Researcher: The target is the uncharacterized protein MSMEG_5790/MSMEI_5637 from Mycolicibacterium smegmatis, possibly one domain of it: MPAGVDLEKETVITGRVVDGSGQAVGGAFVRLLDGSDEFTAEVVASATGDFRFFAAPGTWTVRALSSAGNGNVTVAPTGAGIHEVDVKVA

The starting binder is an antibody Fv, numbered sequentially along each chain: VH: QVQLVQSGAEVKKPGASVKVSCKASGYTFTKHSIHWVRQAPGQGLEWMGYINPSDGETKYNEKFKGKATMTSDTSASTAYMELSSLRSDDTAVYYCARLKKYTEQLLYWGQGTTVTVSS VL: DIVMTQSPSTLSASVGDRVTITCKASQSVFYELAWYQQKPGKAPKLLISDGYTLESGVPSRFSGSGSGTEFTLTISSLQPDDFATYFCQQNRDYPRTFGQGTKLEIK

Co-folded model of the target and the binder:
């Protein structure tokens, strides 16, 4: 994680966007949907497929859309720290 | 199994108000927003906004702010939309709808409620 | 608001024909586009999500393609059940907006 993130207080959802072969998919549009599937935030994944969100504990959906396909994953942080999930697009 | 059942057709005079209901079943009501979409006679579809039953959060299409008020009753698993100061151009079919899980597309739709405002 | 413009407004075709309906967005919506089918007196039915993802239970003769500002819905071999009005809808930005619709009629 970059400097300046207080992992004792911050809840971080991070991971990579990957294709069916496990290769990183850069430039995907990655949305964070709340527990009711409503839009909360969007980032563009890095060239190496990396994304990061700051979010309150609770249930979230990370949804990726790209030229290589789409995909989603749920993640449910219970507290502060890093919560890693990859999103597979197909 | 997911089902949205709307209240029946309404005929109103200009200046009145109407409250359309949308009763949900087959899922946990507080876990999904209810969206409202209108369709004037012979016209296309217009997204009006949504309500999140878990906390009452609403988002309105600016076109309908002041016209529509969205509420919900979690004990009844029912969402409501009230239209105020009705005019003849509010005549339309009003649908409630719910998103497909994990996406932002409307998968589950009520049967529609026809509101007719006669001048 | 993102304006969604469909073409054609009305399309006449015969059973067995291949038809294509186009939806243009006034600005990029990436892949945030859905296609709906609506029959008279009925609620819209979701056919395609995310530009190209066929919904469960939708016949494989339906397909979606495109990205950005231009999208197409294709029906490869029309069946009698396919005569309806079709709408595109973007979910890139608020308010969500629909195209004006394309009425597909029997020739």

How does it sit on the target?

Modeller: The structures and binding effects here are all computed, with none measured in a laboratory. Heavy-chain S33, H35, Y50, N52 and L99 gather around the target's acidic loop at S36, D37 and E38. Heavy-chain E104 and light-chain E32 form salt bridges with target R31 and R63, both on strands. Light-chain F30 rests against target F29, and light-chain R92 pairs with target E42.

Researcher: What does heavy-chain Y102G do in CDR-H3?

Modeller: Predicted binding is essentially unchanged, so the parent sequence, our running best, keeps tyrosine. Glycine gives up the ring's contacts with target T61, N72 and T74 but retains the backbone hydrogen bond to target D37. The tyrosine's packing seems to bring little net benefit.

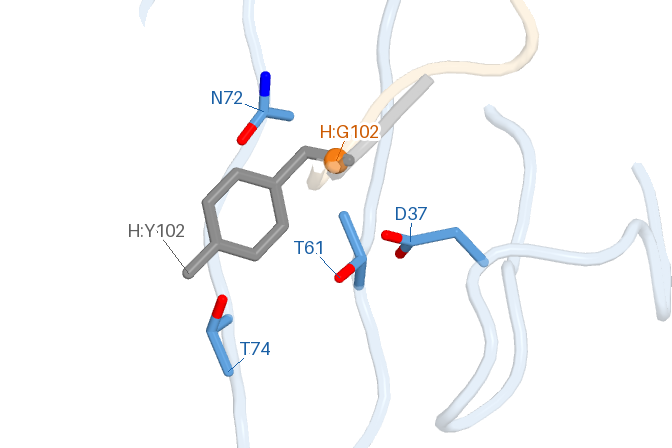
Heavy-chain Y102G is shown with the old side chain gray, the new residue orange, and target D37, T61, N72 and T74 blue. The close-ups each come from a single predicted structure, whose polar contacts are dashed; the description keeps to bonds found in a majority of the models.

Researcher: And heavy-chain T30R, in CDR-H1?

Modeller: It is predicted to be harmless, but is not carried forward. Both residues only graze target S36, so this position probably lies too far out to matter much.

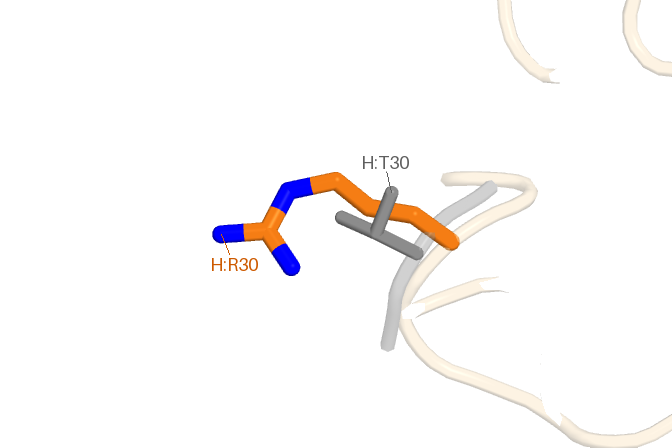
Heavy-chain T30R is shown, with no target residue near enough to draw.

Researcher: How does light-chain F30W fare in CDR-L1?

Modeller: Predicted affinity is about the same, and phenylalanine stays. Tryptophan keeps the contact with target F29 and also reaches target G27, A28 and V44. Losses elsewhere, including the hydrogen bond from heavy-chain N52 to target S36, may offset the broader coverage.

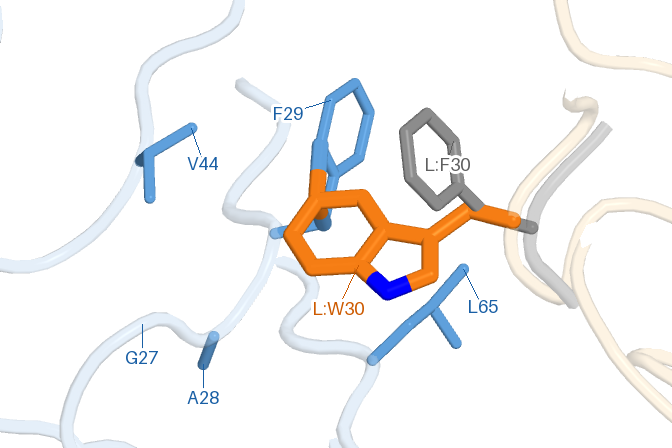
Light-chain F30W is shown with target G27, A28, F29, V44 and L65.

Researcher: What about light-chain E32N, in the same loop?

Modeller: Predicted binding is improved, and the replacement joins the parent sequence. Glutamate pairs with target R31 and R63 but also lies near the negative charge of target E42. Neutral asparagine instead touches target F29, while heavy-chain E104 settles against target R31. Relief from repulsion may compensate for the lost salt bridges, at least in this sequence.

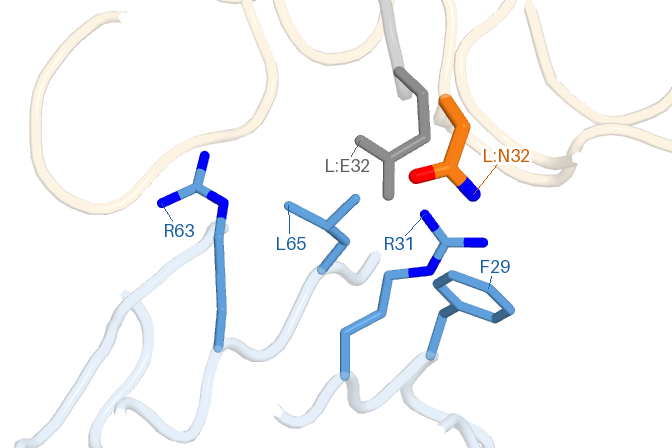
Light-chain E32N is shown with target F29, R31, R63 and L65.

Researcher: What follows from light-chain R92Y, in CDR-L3?

Modeller: Predicted affinity is lower, so arginine remains. Tyrosine preserves the contact with target F29 and the backbone hydrogen bond to target R31, but cannot form the salt bridge to target E42. That missing charge pair is the likely cost.

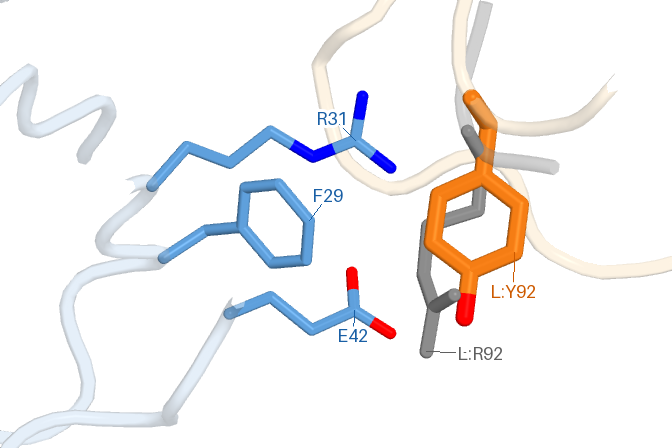
Light-chain R92Y is shown with target F29, R31 and E42.

Researcher: How does the trial of heavy-chain Y50K in CDR-H2 turn out?

Modeller: Predicted binding is greatly reduced, and tyrosine stays. Its ring lies against target E38. Lysine might seem a natural partner for that glutamate, but the variant has no reliably predicted binding arrangement, so its contacts cannot be interpreted. The flat ring may provide support that a flexible side chain cannot.

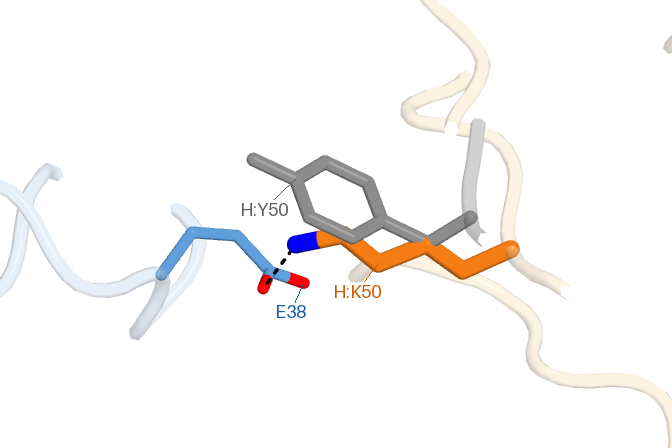
Heavy-chain Y50K is shown with target E38.

Researcher: Back in CDR-H3, what does heavy-chain Y102H do?

Modeller: This replacement is predicted to be helpful and is carried forward. Histidine keeps the backbone hydrogen bond to target D37 and the contacts with target T61 and N72. It loses a backbone hydrogen bond that tyrosine makes to target R63 in the parent sequence, but gains a hydrogen bond to target T61. Since removing the ring altogether makes little difference, this polar contact plausibly explains the gain.

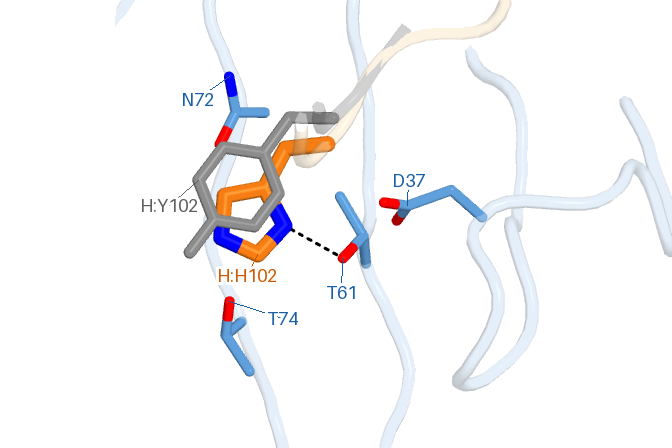
Heavy-chain Y102H is shown with target D37, T61, N72 and T74.

Researcher: And light-chain F30K, in CDR-L1?

Modeller: Predicted affinity is lower, and the parent sequence stands. Lysine still touches target F29 and adds a salt bridge to target E42. These contacts look favorable and do not explain the result.

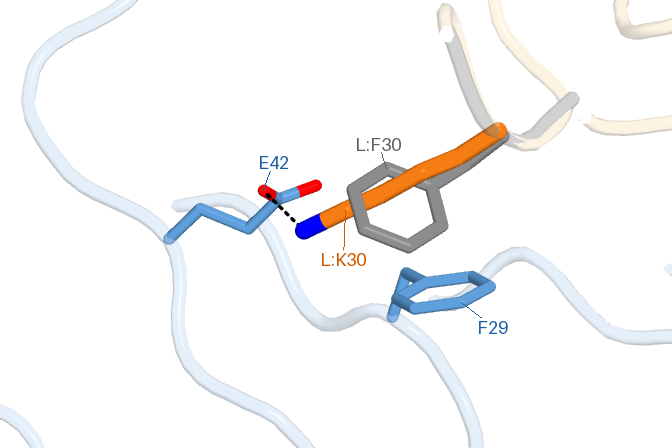
Light-chain F30K is shown with target F29 and E42.

Researcher: What happens with heavy-chain H32Y, in CDR-H1?

Modeller: It is predicted to be harmful, so histidine stays. Histidine only brushes target S36 and D37, whereas tyrosine presses against that aspartate, and neighboring heavy-chain K31 gains hydrogen bonds to target G35 and S36. The added contacts leave the decline unexplained.

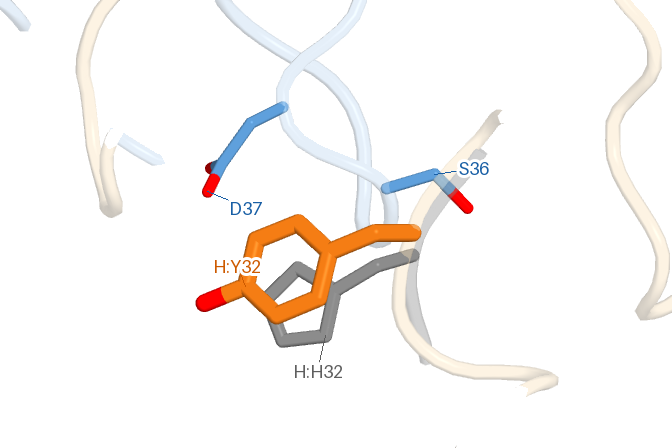
Heavy-chain H32Y is shown with target S36 and D37.

Researcher: What if light-chain N32E restores the original CDR-L1 glutamate?

Modeller: Predicted binding is roughly unchanged, and asparagine is retained. Glutamate trades the contact with target F29 for one with target L65. It regains the salt bridges to target R31 and R63, along with its proximity to target E42, while light-chain D50 loses its bridge to target R63. These effects may cancel. Asparagine's earlier advantage seems to depend on context, since it is absent with heavy-chain H102 in place.

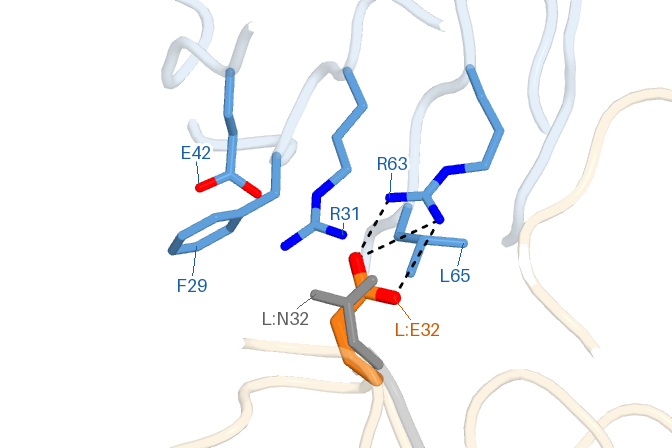
Light-chain N32E is shown with target F29, R31, E42, R63 and L65.

Researcher: How does heavy-chain N52K fare in CDR-H2?

Modeller: Predicted affinity is higher, and lysine enters the parent sequence. Asparagine hydrogen-bonds to target S36. The longer lysine lies along target S36 and E38 and forms a salt bridge with target D34, so its reach and positive charge appear to suit this acidic loop. Light-chain Y94 also gains a hydrogen bond to the backbone of target F39.

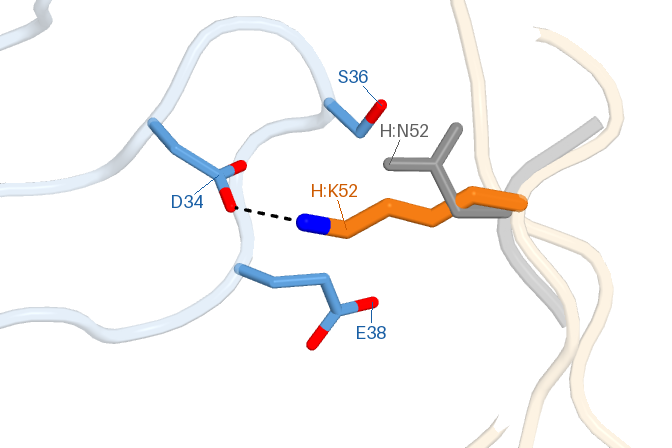
Heavy-chain N52K is shown with target D34, S36 and E38.

Researcher: And heavy-chain K52L, at that same position?

Modeller: Predicted binding is sharply reduced, so lysine stays. Leucine touches target S36 but loses the bridge to target D34 and the contact with target E38. Unlike asparagine or lysine, its side chain cannot donate a hydrogen bond, which probably makes it a poor neighbor for such a polar loop.

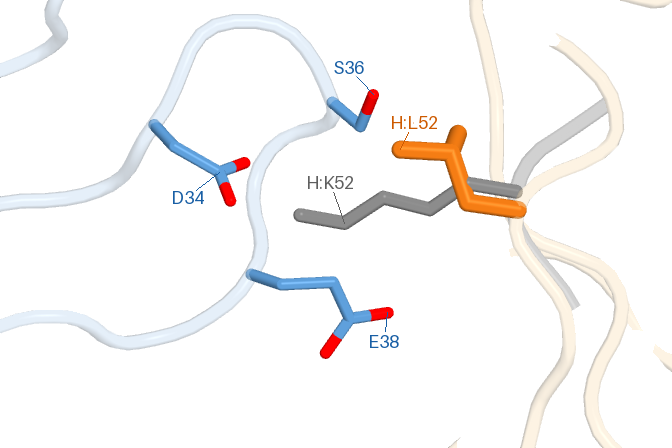
Heavy-chain K52L is shown with target D34, S36 and E38.

Researcher: What does light-chain R92Q do in CDR-L3?

Modeller: The replacement is predicted to be harmful and is dropped. Glutamine keeps the backbone hydrogen bond to target R31, adds another hydrogen bond to it and removes the like charge beside it. However, the bridge to target E42 disappears, and light-chain Y31 loses contact with target L65 and S67. Tyrosine and glutamine both forfeit that bridge, suggesting it outweighs arginine's nearby repulsion.

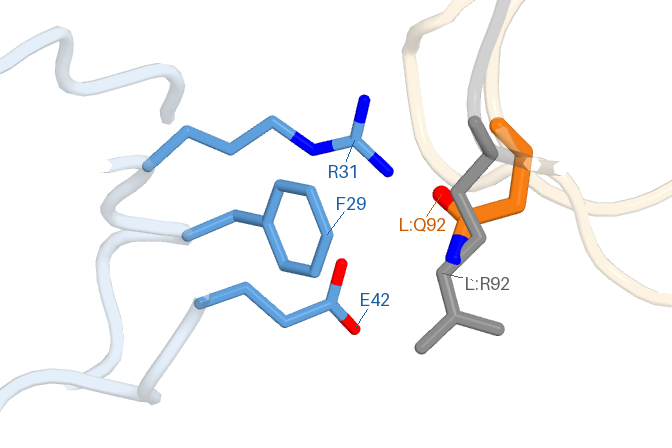
Light-chain R92Q is shown with target F29, R31 and E42.

Researcher: How does light-chain F30K in CDR-L1 fare on the current parent sequence?

Modeller: Here predicted binding is improved, and lysine is kept. Phenylalanine now touches target F29 and E42. Lysine holds the former contact and turns the latter into a salt bridge, while heavy-chain E104 gains packing against target R31 and a bridge to target R63. The lysine makes the same contacts in its earlier trial, so they alone cannot explain the reversal. The only sequence difference is heavy-chain N52K, which may subtly change how the Fv sits.

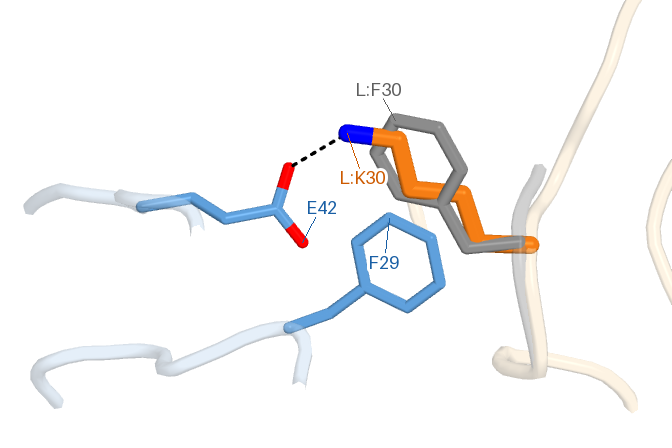
Light-chain F30K is shown with target F29 and E42.

Researcher: What about light-chain K30W there?

Modeller: Predicted affinity is lower, and lysine remains. Tryptophan covers target F29, E42 and V44 but gives up the salt bridge. Heavy-chain E104 also loses its bridge to target R63, and light-chain N91 its backbone hydrogen bond to target R31. Broader packing and other new contacts to target R63 apparently do not compensate.

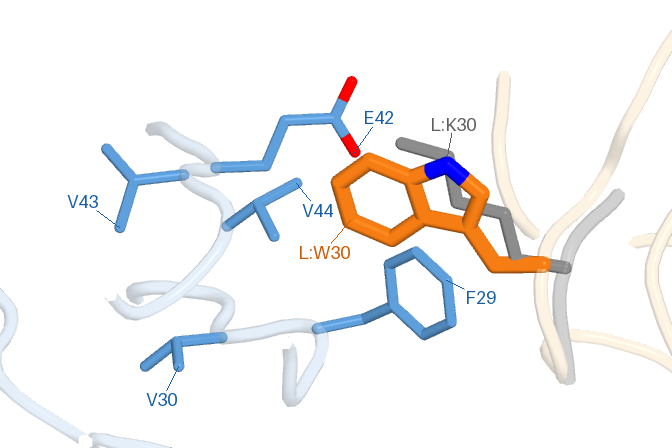
Light-chain K30W is shown with target F29, V30, E42, V43 and V44.

Researcher: Which variant ranks highest overall?

Modeller: The one carrying heavy-chain N52K and Y102H with light-chain F30K and E32N. Its predicted binding is greatly improved over the start, and its interface is modelled with confidence: VH: QVQLVQSGAEVKKPGASVKVSCKASGYTFTKHSIHWVRQAPGQGLEWMGYIKPSDGETKYNEKFKGKATMTSDTSASTAYMELSSLRSDDTAVYYCARLKKHTEQLLYWGQGTTVTVSS VL: DIVMTQSPSTLSASVGDRVTITCKASQSVKYNLAWYQQKPGKAPKLLISDGYTLESGVPSRFSGSGSGTEFTLTISSLQPDDFATYFCQQNRDYPRTFGQGTKLEIK

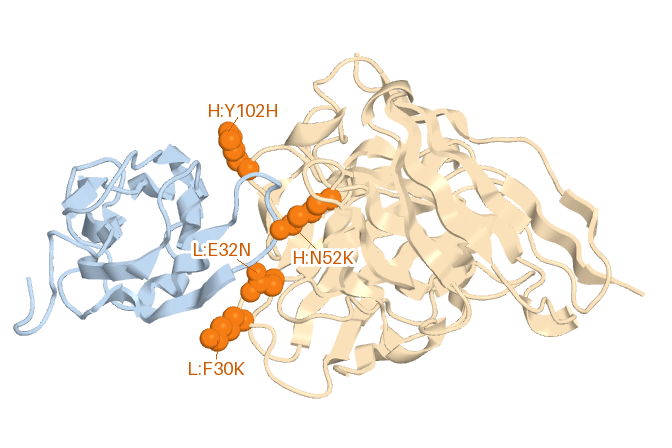
The final complex is shown with the target pale blue, the binder pale orange, and side chains that differ from the start as orange spheres.

Researcher: What does this target want from a binder?

Modeller: At the target's acidic loop, the predictions favor a long, positive side chain at heavy-chain 52 to reach target D34, and tyrosine at heavy-chain 50 against target E38, which also takes hydrogen bonds from heavy-chain S33 and H35. They favor histidine at heavy-chain 102, bonding to target T61.

Near target E42, they favor positive charge: light-chain R92, joined by light-chain K30 once heavy-chain K52 is present. Heavy-chain E104 pairs with target R31 and R63, and light-chain D50 with the latter, though no trial varies either acid. Light-chain 32 suits a neutral asparagine, whose edge over glutamate depends on context.

The predictions argue against lysine at heavy-chain 50, leucine at heavy-chain 52, tyrosine at heavy-chain 32 and losing the charge at light-chain 92. A larger ring at light-chain 30 brings no predicted gain. Overall, they favor well-placed polar and charged groups over added bulk, with each replacement judged in the sequence that carries it.